# Side-chain swaps in a nanobody against a halobacterial histidine kinase

The target is a histidine kinase from Halobacteria, possibly a single domain of it.

Target sequence: MDGTLPNKEVLRRVARKLGEISLVSLANSFPSNKPATVEVVFDETAYPEQISRVYVDIELQLNGNFYIHYVEEWGSERKECRWDRHENPHNARDHYHPFPAATTDDAEDRRYPGDFFDVLGEVIADIQARWGDTFEIAD

Starting nanobody, numbered sequentially: QVQLVESGGGLVQAGDSLRLSCAASGRTDAIFYMGWFRQAPGKERERVASIDLITGTTDYADSVKGRFTISRDNAKRTLYLQMNTLKPEDTAVYYCAAKLPLRPAYWGQGTQVTVSS

Co-folded model of the target and the binder:
Amino acid sequence: MDGTLPNKEVLRRVARKLGEISLVSLANSFPSNKPATVEVVFDETAYPEQISRVYVDIELQLNGNFYIHYVEEWGSERKECRWDRHENPHNARDHYHPFPAATTDDAEDRRYPGDFFDVLGEVIADIQARWGDTFEIAD
Amino acid sequence: QVQLVESGGGLVQAGDSLRLSCAASGRTDAIFYMGWFRQAPGKERERVASIDLITGTTDYADSVKGRFTISRDNAKRTLYLQMNTLKPEDTAVYYCAAKLPLRPAYWGQGTQVTVSS
Repeated sequence: MDGTLPNKEVLRRVARKLGEISLVSLANSFPSNKPATVEVVFDETAYPEQISRVYVDIELQLNGNFYIHYVEEWGSERKECRWDRHENPHNARDHYHPFPAATTDDAEDRRYPGDFFDVLGEVIADIQARWGDTFEIAD
Repeated sequence: QVQLVESGGGLVQAGDSLRLSCAASGRTDAIFYMGWFRQAPGKERERVASIDLITGTTDYADSVKGRFTISRDNAKRTLYLQMNTLKPEDTAVYYCAAKLPLRPAYWGQGTQVTVSS
């Protein structure tokens, strides 16, 4: 079994679980018969009109490698970040490409949990922190 | 898009309890975070308690831990703050707040809580 093949069983569970979130308008595996990725689209009425789309793309391989991509579409401009686990020449296997440009030059070494649903928990927390940047709270 | 209305404030004696309510209406299914804040005269507004509506995680200011409890009625979209063992230092206007993605927070009008000695 090629370890770079998609973990289709976990990806189906991911689509089902993330689709239960009330802010998620759509959580689909693609292609539906042999999932290689999950796309999670957030409800367009939840965020301001200047932002046309907010979504997450999720890939997970049988060898445990993953690629998670958060995107905000501001008209023709994209703002993005990525959570990655894969071998590469520049960073630790676990790394993060920070918001808003997700560049290789700014990539940060990370240490993600082994269980993929725990990884998704960290990703959700990071997204919520980004969403809270427009919210002022005293200490 | 969201309206928040607080109720349950009043004048009480030190040691008494009160329960605050915050009724949310409008786009309530898009709220991911809610909290109670307070502002005493001459002071900055401060967070009292908050709840993450995706994970269920709660958080409290140190000054109220063990005395105050935040909770939510999922069916009614109502946020509660149970305030026990009230102290004069708890005297403030209490505000409900809600976060939606990538928007400024929505705030209620506030409800006055006055705790006398």

None of these binders has been made or assayed, so every structure and outcome is a computed prediction.

## CDR3 and its surroundings

In the first mutant, A97I+K99S+R103F is expected to weaken binding greatly. In the starting design, CDR3 residues A97 and K99 rest against target F135, while R103 lies along target Y47 and P48 and hydrogen-bonds to the backbone of A46 and Y47. Phenylalanine cannot donate such bonds, but the mutant has no reliable placement, and no swap can be singled out. The start remains the incumbent, the best design so far.

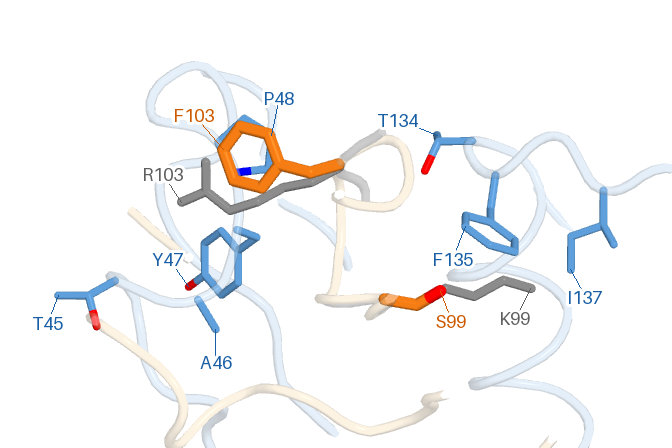
R103F and K99S overlaid on the earlier pose near target A46, Y47, P48 and F135, with old side chains gray, new ones orange and target residues blue. Throughout, dashed lines are the polar contacts of just the one model drawn; some don't hold up in repeat predictions, and the text doesn't count them.

With P104E in the binder, predicted affinity falls steeply. P104 makes no consistent contact with the target, yet the mutant cannot be positioned with confidence. Proline restricts the backbone and may hold CDR3 in shape, although the added charge could also matter. The swap is dropped.

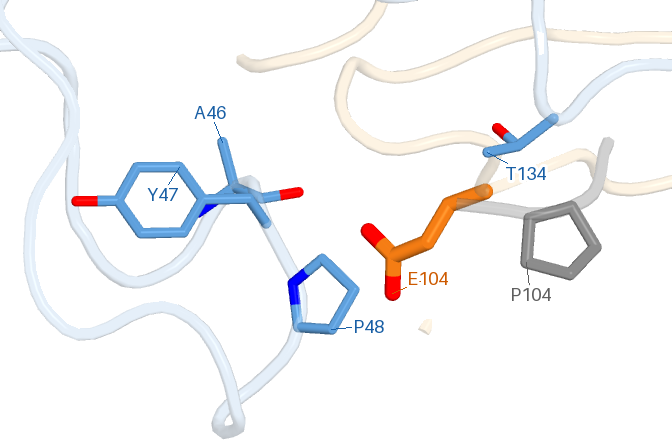
P104E overlaid on the earlier pose, with target A46, Y47, P48 and T134.

Relative to the incumbent, F32Y+K99L+P104V is predicted to strongly disfavor complex formation. F32, in CDR1, had nestled against target Q128 and W131, and K99 against F135, but no dependable arrangement now emerges. Losing the proline again is a possible cause, confounded by the other swaps. None is kept.

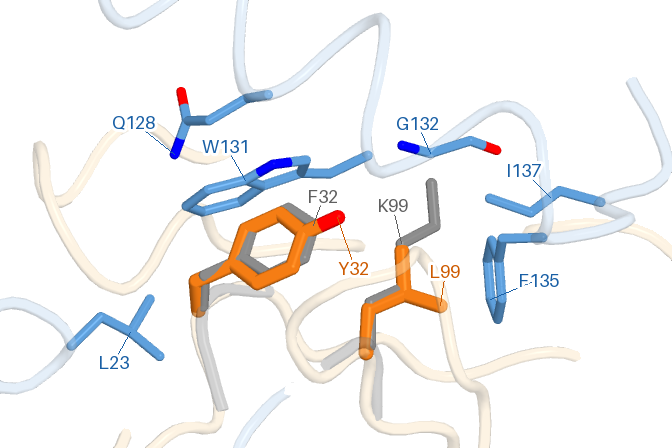
K99L and F32Y overlaid on the earlier pose, with target Q128, W131, G132 and F135.

## The face around target Q128 to F135

Carrying Y33L, the binder is improved in predicted binding. The CDR1 tyrosine had no stable partner, whereas leucine meets target D133 and F135, although binder I54 loses touch with Q128. A smaller, flexible hydrophobic group may fit this loop better than a rigid ring. This mutant becomes the incumbent.

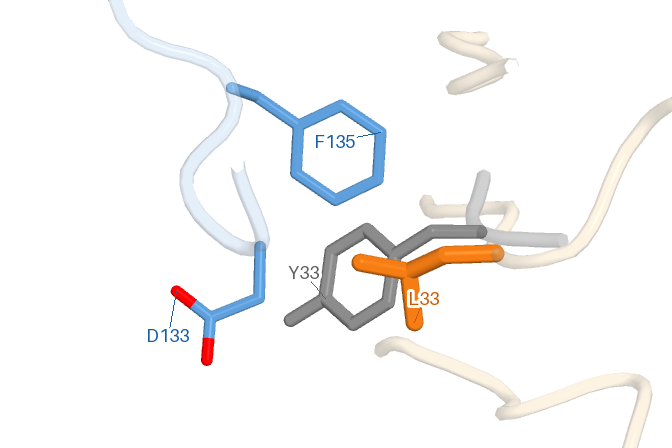
Y33L beside target D133 and F135.

D52Y is expected to improve binding. The CDR2 aspartate hydrogen-bonded to target Q128; tyrosine gives up that bond and lies against both Q128 and D133. The broader surface, and the removal of a negative charge near D133, plausibly repay the loss. Y52 is carried forward with L33.

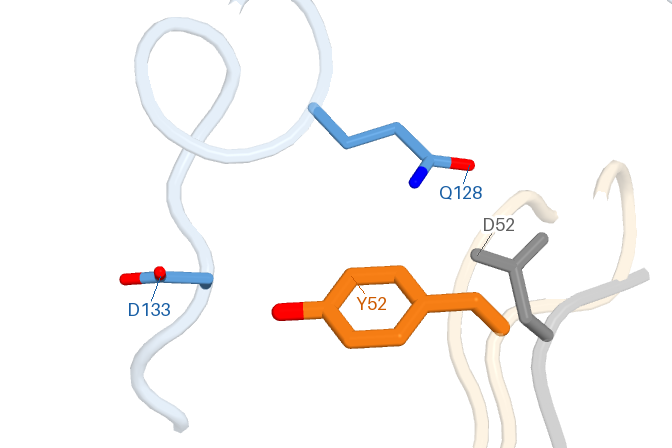
D52Y beside target Q128 and D133.

When K99R enters the binder, modelled affinity holds about level. Lysine touched target G132 and F135, while arginine keeps the charge and only the F135 contact. In CDR2, Y52 gains a hydrogen bond to the target's G132 backbone, the I54 backbone bonds to Q128, and T55 reaches I124, but L33 leaves D133. These shifts bring no clear benefit, and the incumbent stands.

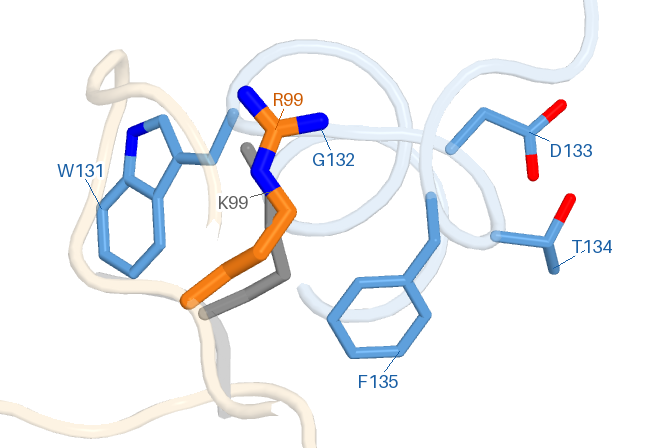
K99R with target W131 through F135.

## The CDR loops between target L23 and the C-terminal tail

Compared with the incumbent, G35F+A98W+P101L is predicted to disfavor the complex severely. Binder G35 and A98 only grazed target F135, whereas P101 sat against L23, A46 and W131. No trustworthy pose is found. Large rings may crowd the binder's fold, and leucine may loosen CDR3, but these possibilities cannot be separated. All are discarded.

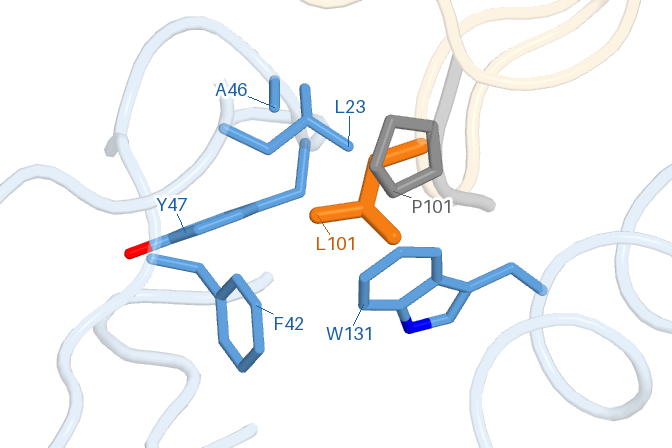
P101L with target L23, A46, Y47 and W131.

Bearing L33H+Y52R+A105G, the binder is impaired in computed binding. H33 retains target F135 but loses D133, with which R52 forms a salt bridge while still touching Q128. In CDR3, G105 trades alanine's contact with F135 for backbone hydrogen bonds to target E136 and A138, and K99 bonds to the W131 backbone. The new polar contacts may not repay the cost of shedding water and losing hydrophobic surface. The incumbent is retained.

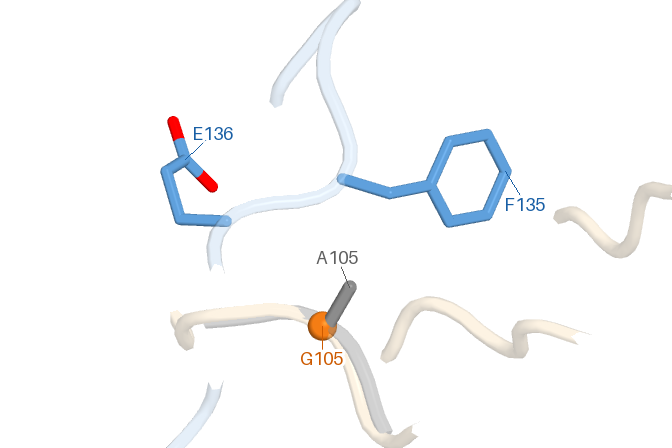
A105G beside target F135 and E136.

A30L+K99R+L100M is expected to strengthen binding. In CDR1, alanine reached only target A46, whereas leucine spans L23, D43, T45 and A46. R99 now merely skims the target around G132, and M100, like the leucine before it, brushes A46 and W131. Binder L33, F37 and A97 release target F135, while F32 gains G132 and framework residues F37 and R47 gain I137 and T134, respectively.

Since K99R alone was neutral, the fuller fit of L30 is an attractive explanation, though it is never isolated. All three swaps pass into the new incumbent.

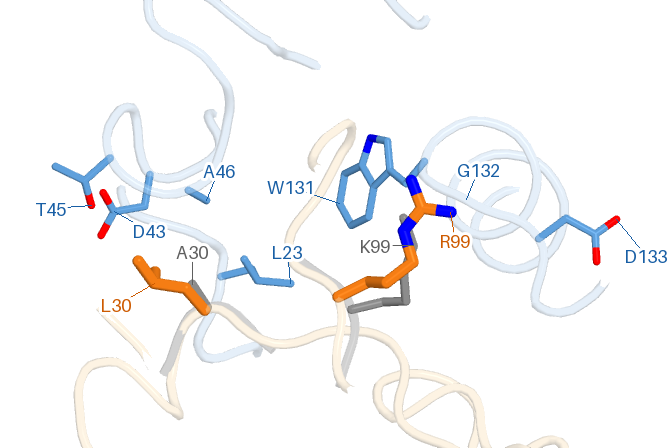
K99R and A30L with target L23, D43, T45, A46, W131 and G132.

## CDR1 and its neighbors across the interface

With F32K, predicted affinity drops sharply. The phenylalanine lay against target Q128, W131 and G132, and the lysine mutant has no convincing docked position. This lone swap suggests that the site needs a nonpolar ring, or at least tolerates a charge poorly. F32 stays.

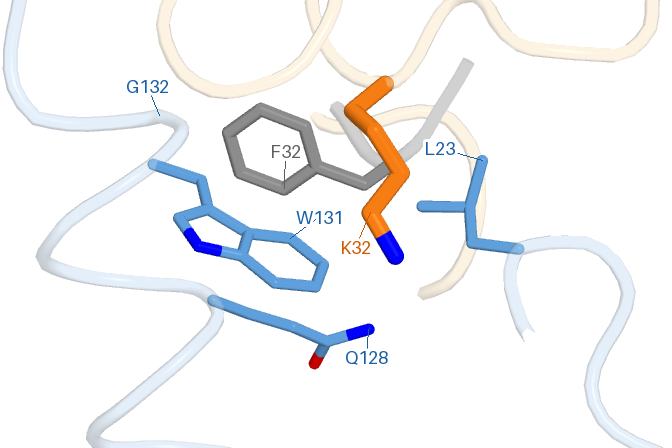
F32K with target L23, Q128, W131 and G132.

Relative to the incumbent, L33M seems in the model to leave complex formation unaffected. Leucine touched target D133 and T134, while methionine touches G132 and F135. Binder F37 and A97 regain F135 and T55 meets A125, but binder R47 loses T134. Either aliphatic side chain apparently serves, and leucine is kept.

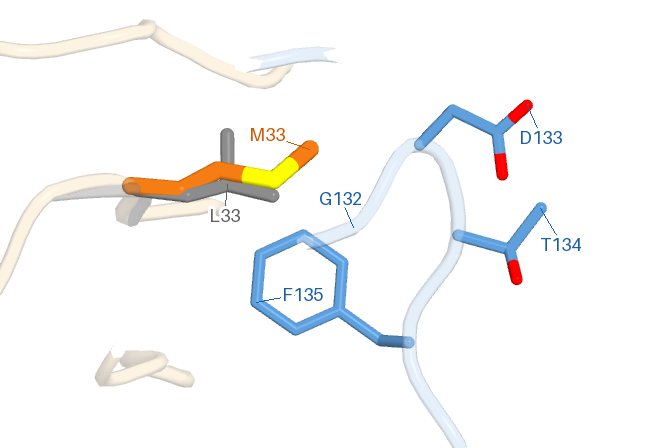
L33M with target G132 through F135.

Carrying I31L, the binder is essentially unchanged in predicted binding. Both isomers make only glancing contact with target L23, so their branching probably matters little. Binder L33, F37 and A97 again pick up F135 as R47 leaves T134, without net gain. The swap is not adopted.

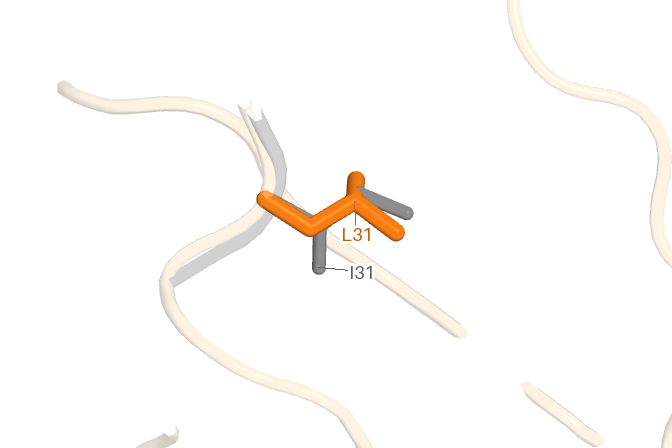
I31L, with no target residue near enough to be drawn.

F32W+D59M+R103F is expected to weaken binding greatly. W32 keeps the partners of F32, and M59 loses a marginal CDR2 contact with target F135. F103 still lies along target A46, Y47 and P48, but arginine's hydrogen bonds to the backbone of T45, A46 and Y47 vanish, as does the bond from binder Y52 to G132. Those losses are a plausible cause, though tryptophan's bulk may contribute. The mutant is set aside.

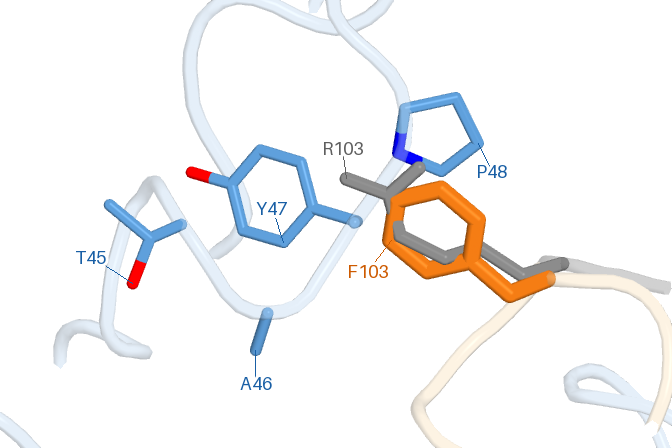
R103F beside target T45, A46, Y47 and P48.

When L30F+F32Y+Y52N is introduced, computed affinity falls far. F30 touches the same residues as leucine. Y32 adds hydrogen bonds to the target backbone at W131 and G132, while N52 bonds to Q128 but forfeits tyrosine's packing and its bond to G132. Binder R27 also loses its salt bridge with target D43. The new bonds apparently fail to compensate, although no single swap can be blamed. The incumbent holds.

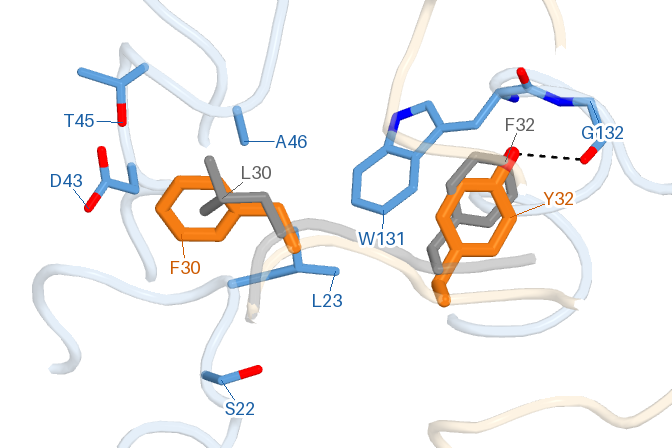
L30F and F32Y with target L23, D43, T45, A46, W131 and G132.

Against the incumbent, S50I is predicted to leave complex formation much as it is. The CDR2 serine touched target T134, and isoleucine meets F135 instead. Binder L33 and F37 also engage F135, and binder R45 replaces F37 at I137, while the R47 contact with T134 and the Y52 bond to G132 disappear. The target's tail seems to rearrange without benefit, so S50 stays.

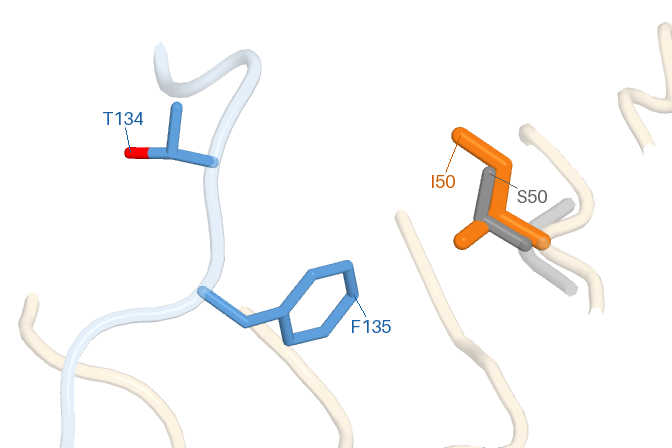
S50I beside target T134 and F135.

## What the target asks of a binder

The best design carries A30L+Y33L+D52Y+K99R+L100M. It is predicted to bind far better than the start, with a confidently modelled interface.

Final sequence: QVQLVESGGGLVQAGDSLRLSCAASGRTDLIFLMGWFRQAPGKERERVASIYLITGTTDYADSVKGRFTISRDNAKRTLYLQMNTLKPEDTAVYYCAARMPLRPAYWGQGTQVTVSS

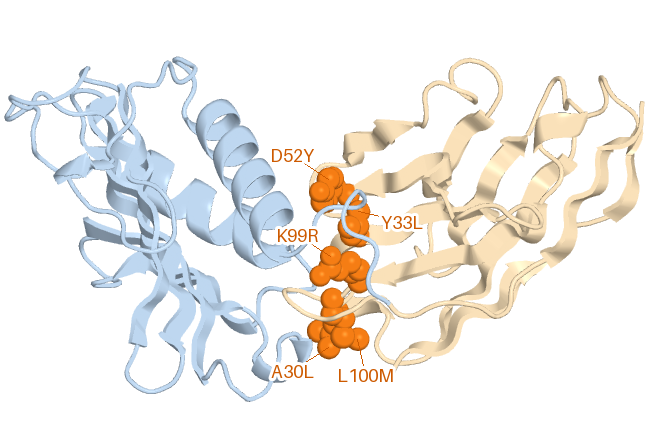
The final complex, with the target pale blue, the binder pale orange and side chains differing from the start as orange spheres.

The predictions favor hydrophobic cover around target W131, supplied by binder F32, P101 and L102. Beside the helical Q128, they favor tyrosine over aspartate at binder position 52, supported by I54 and T55. Position 33 suits leucine or methionine against the target's G132 to F135 loop, and leucine at 30 fills the patch formed by target L23, D43, T45 and A46, although its individual contribution is uncertain.

The favored designs also keep polar anchors, with binder R103 bonding to the target backbone from T45 to Y47 and R27 pairing with D43. Binder positions 31, 50 and 99 tolerate the alternatives tried singly, and extra contact with target F135 is no guarantee of a predicted gain.

The clearest swaps to avoid are F32K and P104E, each strongly disfavored alone. R103F, larger rings at 32, polar replacements for Y52, and bulk at 35, 98 or 101 also warrant caution, though they are disfavored only in combination with other swaps.